The target is Dps from Cyanobacteriota, a protein that protects DNA during starvation and stationary phase.

Target sequence: MSRDSQYFYSTRIDIPEMLRTQLIELLNQTLASTLDLKTQVKQAHWNVKGKDFYQLHELFDEIAAEVEEFIDLVAERITALGGYALGTARIAAQQSELPEYPFDLVEGMDHVTALADRFAIYAKSLRDGIQKTNELNEMNTNDLYIEISRTIDKRLWFLEAHLQTATNTSGAATANTQSHAVKAGAKEAKALR

The site is mostly helical, and the starting design, a 63-residue minibinder, meets it with two helices.

Starting sequence: MIEELEADFEAFIAPLEALENSPNVSKEERKFLKELIRFYRKTHRRYIWALKNEQKAEEEQSQ

Predicted starting complex, target first:
């Protein structure tokens, strides 16, 4: 008898319970990583130093505010599907896909690098979520992942732009493989090196 | 002090502006760079304004 610990609320939504269970599990994994990401952006915001302090301090705070909004979007989709949003600090620490934030960073660009690494991991998890929700044919949650993914890709690009300006004629972060976005840019580089 | 902050800001923003004007960025990337540069110029202006107001308040307290 499984009167269960699935934490479902009664709902009139016309999505079958088995599908809702899968979506809620996926979204709770995303919620944990989103919570952790927000705290790591704030960690960078608090600890950035140097002559670029103010610019980076303000950028990181802006990014943290956006990630905070995504926490609510994800959590509220969970509850709209009749699930429980699992958003405590302890759950986020246990379930997040992100590596721990480095504690000894001093230079502003080291913080930018650390955040870019984490945004890349998070961006990939969002693309996995887009693929998974497409396979499940649940297009409202698919649209949520796409919305967050576009913003996260833009913020990752903002972070990486700082690193490109540092040394970028052959830049380490830009020795990348092709992505669907890079495809358009590669076309213009055809003028032979 | 404020002059030094202005010089530091221009040194910070110049590489981003150079990247914005590069033929190697796509149209979409250039749009993102314009947005980032606008953000930084707006927040820098606000910061300078706040520092100038703080200087005025300190001068008034010397009565």
């Amino acid at each position: 008898m499984s009167r269960d610990s699935q934490y479902f609320y009664s709902t009139r939504i016309d999505i079958p319970e088995m599908l809702r269970t899968q979506l809620i599990e996926l979204l709770n994994q995303t919620l944990a990583s989103t919570l952790d990401l927000k705290t790591q952006v704030k960690q960078a915001h608090w600890n950035v130093k140097g002559k670029d302090f103010y610019q980076l301090h303000e950028l990181f705070d802006e990014i943290a505010a956006e990630v905070e909004e995504f926490i609510d979007l994800v959590a509220e989709r969970i509850t709209a599907l009749g699930g429980y949003a699992l958003g405590t600090a302890r759950i986020a620490a246990q379930q997040s896909e992100l590596p721990e934030y480095p504690f000894d960073l001093v230079e502003g660009m080291d913080h930018v690098t650390a955040l870019a690494d984490r945004f890349a991991i998070y961006a990939k998890s969002l693309r996995d979520g887009i693929q998974k929700t497409n396979e499940l044919n649940e297009m409202n949650t698919n649209d949520l992942y796409i919305e967050i993914s576009r913003t996260i890709d833009k913020r990752l690009w903002f972070l990486e732009a700082h690193l490109q300006t540092a040394t970028n004629t052959s830049g380490a972060a830009t020795a990348n493989t092709q992505s669907h976005a890079v495809k358009a840019g590669a076309k213009e580089a055809k003028a032979l090196r | 002090m404020i002059e030094e902050l202005e010089a530091d800001f221009e040194a910070f923003i110049a590489p981003l502006e150079a990247l914005e004007n590069s033929p190697n960025v796509s149209k979409e990337e250039r749009k993102f760079l314009k947005e980032l540069i606008r953000f930084y110029r707006k927040t820098h202006r606000r910061y300078i304004w706040a520092l100038k107001n703080e200087q005025k308040a300190e001068e008034e307290q010397s009565q």

One part of the site includes target Y54, Q55, E58, L59 and E62, and the other K154, W157, F158, A161 and H162. All structures and binding outcomes here are computed, not measured. Each mutant is made from, and compared with, the incumbent, the best design so far.

## Mutant 1

Q: On binder helix 2, F39 touches target E58, L59 and E62, Y40 touches Q55 and L59 and hydrogen-bonds to H162, and T43 meets E58. In brief, what is the predicted binding consequence of F39M, Y40Q and T43S?

A: A steep decline. The binder can no longer be placed reliably. Losing two aromatic rings may hollow out the interface, though no edit is isolated.

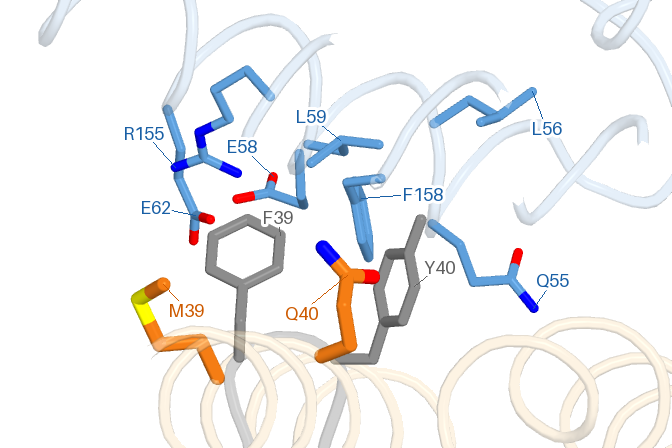
Y40Q and F39M, old side chains gray and new orange, with target residues including Q55, L59 and E62 in blue. These views use one predicted model apiece and draw its polar contacts as dashes; some don't hold up in repeat predictions, and the text doesn't count them.

## Mutant 2

Q: Binder F32 lies against target K154, W157 and F158, while binder Y40 hydrogen-bonds to H162. Where do F32W and Y40H put predicted binding?

A: Ahead, making this the incumbent. W32 keeps the same partners, and H40 keeps the hydrogen bond. The binder shifts, and its F12 reaches target M109. The larger ring at 32 may cover the aromatic patch better, or the smaller one at 40 may seat more easily.

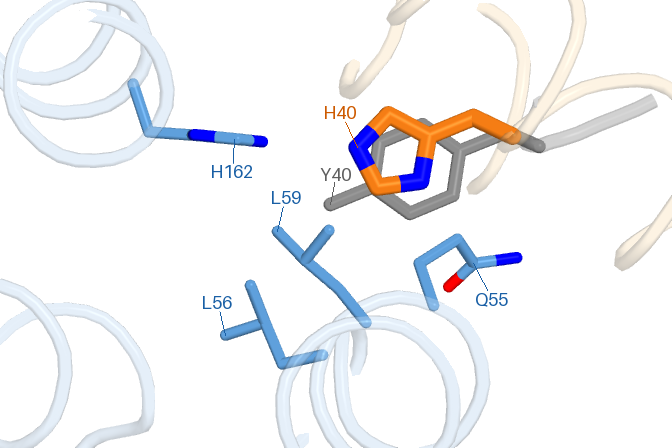
Y40H with target Q55, L56, L59 and H162.

## Mutant 3

Q: Binder L33 touches target W157, F39 spans E58, L59 and E62, and Y47 meets Y54. Do L33E, F39H and Y47E cost predicted affinity?

A: Yes, a great deal, and no dependable binding arrangement emerges. Polar replacements probably suit these largely nonpolar contacts poorly.

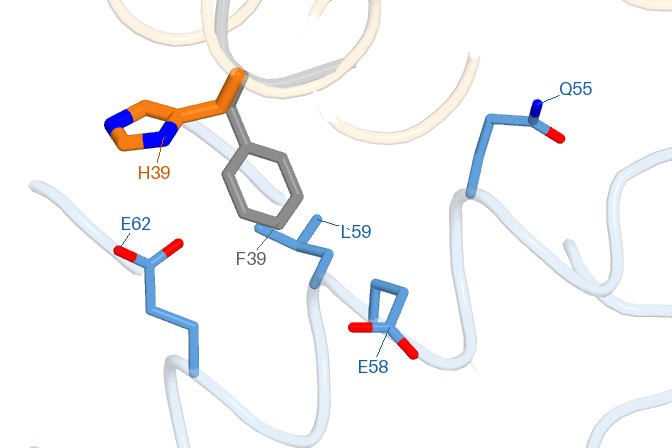
F39H, laid onto the earlier pose, with target Q55, E58, L59 and E62.

## Mutant 4

Q: Binder T43 touches target Y54 and E58, while N24 in the binder's loop and E59 on helix 2 have no stable partner. What is the expected effect of N24S, T43A and E59G?

A: Essentially none, so the incumbent stays. A43 keeps both neighbours, suggesting that the threonine hydroxyl is dispensable.

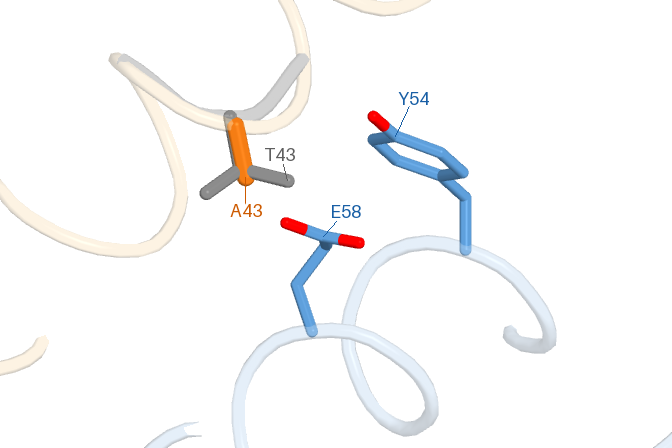
T43A with target Y54 and E58.

## Mutant 5

Q: Binder E29 and L33 rest against target W157, and T43 against Y54 and E58. Where does the mutant with E29Q, L33A and T43A stand?

A: Ahead in predicted binding, and all three edits carry forward. Their partners are unchanged, but the pose shifts. Since T43A came with no gain before, removing charge or bulk beside W157 may be what helps, though the contacts do not settle it.

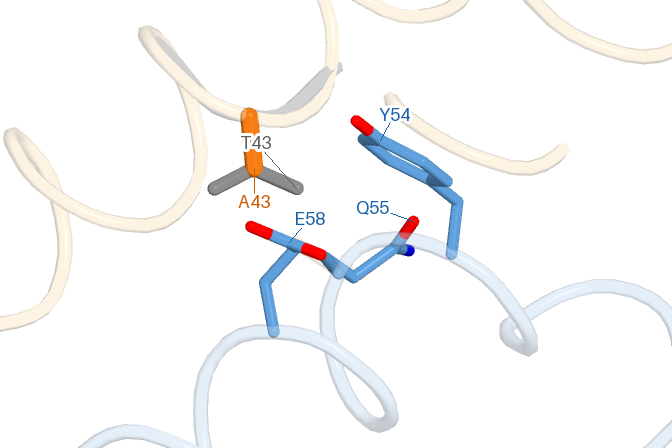
T43A, the old binder laid onto the new pose, with target Y54, Q55 and E58.

## Mutant 6

Q: On binder helix 1, F12 nestles among target D52, Q55, L56, M109 and H162, and L19 touches W157 and A161. Do F12S and L19H lower modelled affinity?

A: Yes, sharply. S12 makes only a hydrogen bond to Q55, while H19 keeps the leucine's neighbours. The binder moves, and its H40 leaves target L59. Serine probably cannot fill the space the ring vacates.

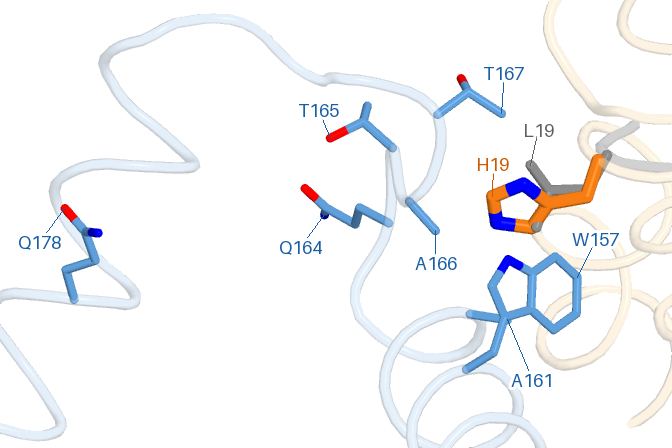
L19H with target residues including W157, A161 and T165.

## Mutant 7

Q: Neither V25 in the binder's loop nor H44 on helix 2 consistently touches the target. What do V25I and H44N do to predicted binding?

A: Very little, and neither is kept. N44 grazes target Q55, and binder D8 loses target K51, a contact that appears to matter little.

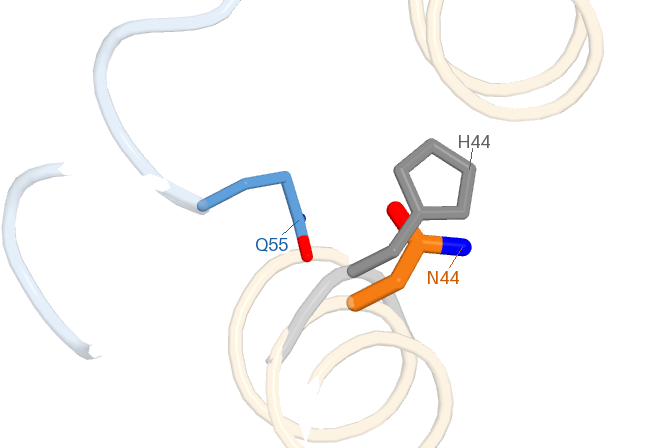
H44N with target Q55.

## Mutant 8

Q: Binder A18 has no steady partner, E35 forms a salt bridge with target K154 and touches F158, and L36 sits against L59, F158 and H162. Where do A18S, E35Y and L36I leave the design?

A: Far behind in predicted binding. Y35 keeps F158 but trades the salt bridge for a hydrogen bond to target E62, and I36 only brushes its neighbours. The pose shifts, parting binder A33 from W157. Isoleucine, branched near the backbone, may fit poorly here, and the lost charge may contribute.

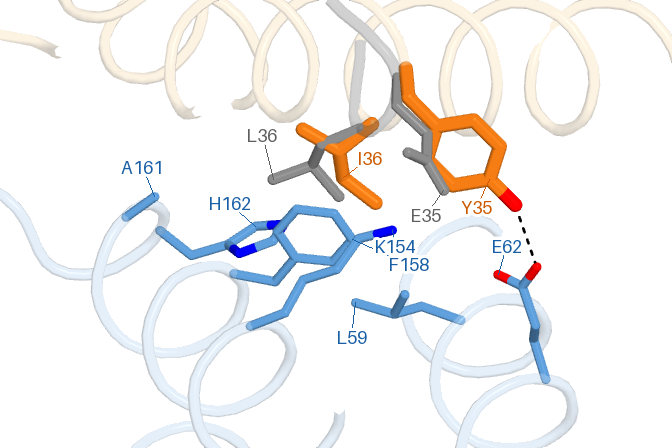
L36I and E35Y with target L59, E62, K154, F158 and H162.

## Mutant 9

Q: Binder F9 touches target Q55, L16 touches A161 and H162, and E35 engages K154 and F158. Is affinity expected to fall with F9H, L16S and E35D?

A: Yes, it is predicted to fall. H9 hydrogen-bonds to Q55, S16 scarcely reaches A161, and D35 keeps the salt bridge but loses F158. Reduced nonpolar contact is the likely cost.

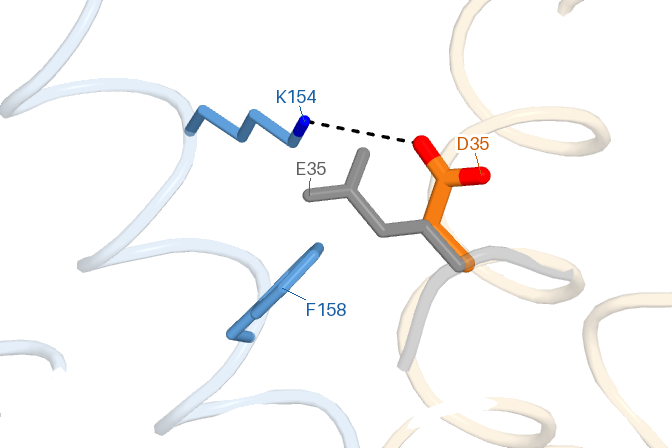
E35D with target K154 and F158.

## Mutant 10

Q: Binder A11, on helix 1, has no lasting contact, and N24 now skims target A173. What is the computed consequence of A11E and N24S?

A: No real change, so the incumbent stays. The pose shifts, E11 forms a salt bridge with target K51, and S24 loses A173. A charge pair at the rim may gain little over contact with water.

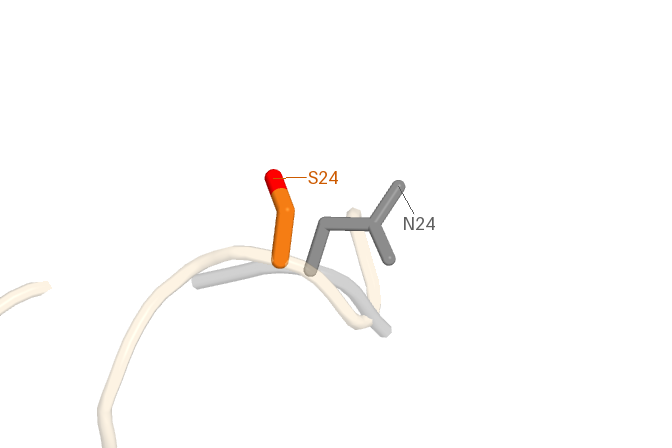
N24S, the old binder laid onto the new pose, with no target residue near enough to draw.

## Mutant 11

Q: Binder A18 lacks a regular partner, while E35 and R46 form salt bridges with target K154 and E58, respectively. How does the mutant with A18L, E35Q and R46K compare?

A: About level in predicted binding, and it is not kept. L18 reaches target V182, Q35 hydrogen-bonds to K154 and still touches F158, and K46 keeps its bridge. Length and polarity may thus suffice at 35 without charge.

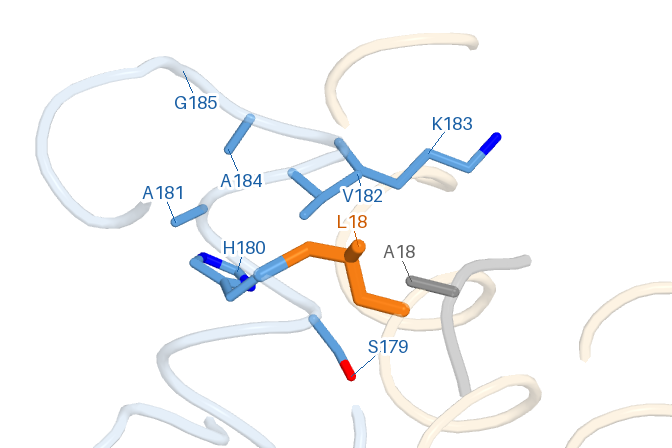
A18L with target S179 through G185, including V182.

## Mutant 12

Q: Binder N24 skims target A173, and H44 has no stable contact. Do N24S and H44N sacrifice affinity?

A: No, predicted affinity is roughly preserved, and the incumbent remains. S24 loses A173, N44 brushes target Q55, and binder H40 gains a hydrogen bond to Q55, with no evident benefit.

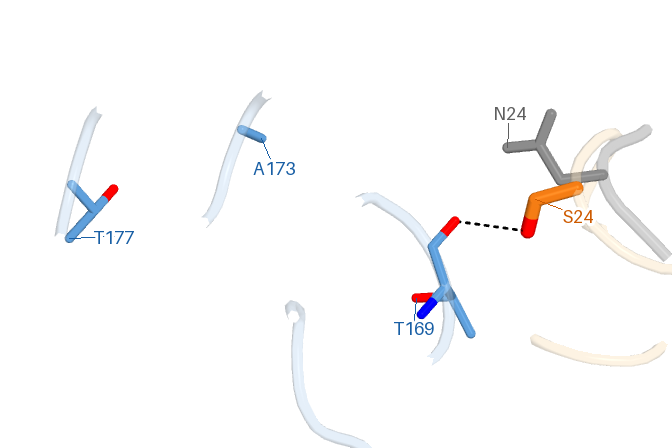
N24S with target T169, A173 and T177.

## Mutant 13

Q: Binder W32 covers target K154, W157 and F158, A33 touches W157, and H40 meets Q55 and L59 and hydrogen-bonds to H162. What follows from W32F, A33L and H40L?

A: A large predicted decline. The restored F32 and L33 keep the same partners, but L40 retains only Q55. The binder shifts, and its L19 loses target A161. The missing hydrogen bond is a plausible cause, though both reversions may share the blame.

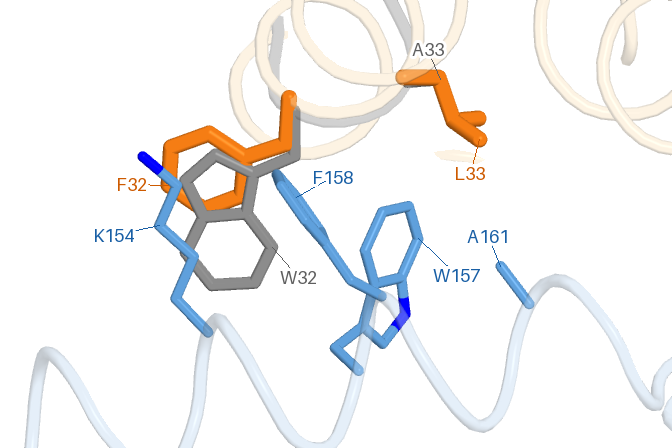
W32F and A33L with target K154, W157, F158 and A161.

## Mutant 14

Q: Binder A33 meets target W157, E35 engages K154 and F158, and F39 lies across E58, L59 and E62. Where do A33D, E35Q and F39N place predicted binding?

A: Far behind, with no trustworthy model of the complex. E35Q is tolerated in mutant 11, so suspicion falls on the lost ring at 39 and the new charge beside W157.

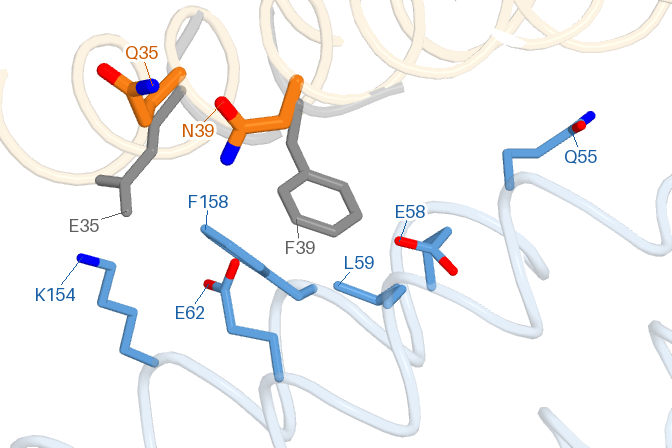
F39N and E35Q, laid onto the earlier pose, with target E58, L59, E62, K154 and F158.

## Mutant 15

Q: Binder E10 and P15, on helix 1, make no persistent contact, while A43 touches target Y54 and E58. Do E10Q, P15G and A43I weaken predicted binding?

A: Yes, they do. I43 adds target Q55, and G15 grazes T165. In the shifted pose, binder L16 gains T165 and W32 gains D153, but D8, F9 and F12 lose target K51, Q55 and D52, respectively. Bulk at 43 or flexibility at 15 may unseat helix 1.

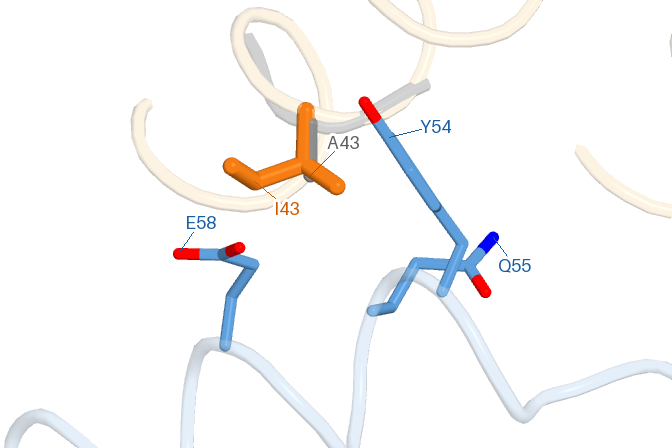
A43I, the old binder laid onto the new pose, with target Y54, Q55 and E58.

## The final design

The best design is mutant 5, carrying E29Q, F32W, L33A, Y40H and T43A. Its predicted binding is far better than the starting design's, and its interface is modelled with confidence.

Final sequence: MIEELEADFEAFIAPLEALENSPNVSKEQRKWAKELIRFHRKAHRRYIWALKNEQKAEEEQSQ

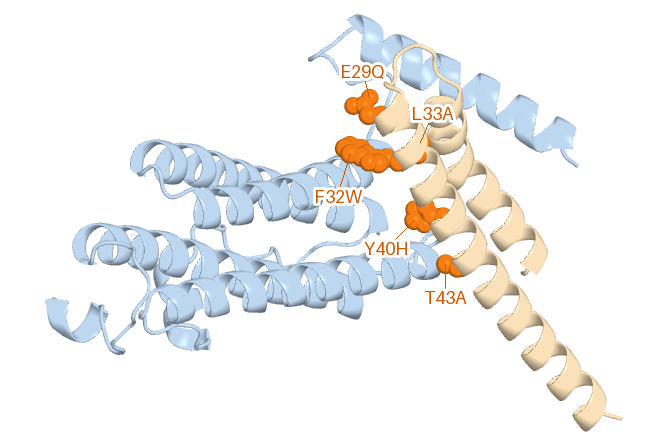
The final complex, target pale blue and binder pale orange, with side chains that differ from the start as orange spheres.

## What this target wants

The predictions favor a largely nonpolar face across both binder helices. On helix 1, that means aromatic F12 near target L56 and M109, with L16 and L19 over A161. On helix 2, it means W32 against target W157 and F158, L36 against L59 and F158, and F39 across E58, L59 and E62.

They also favor histidine at binder position 40, hydrogen-bonded to target H162, and glutamate or glutamine at 35, reaching K154 and F158. Neutral Q29 and small alanines at 33 and 43 complete the preferred face.

They disfavor small or polar replacements at 12, 16 and 39, acids at 33, isoleucine at 36 or 43, and leucine at 40, although each is tested only alongside other edits. Extra contacts at the rim bring little predicted gain.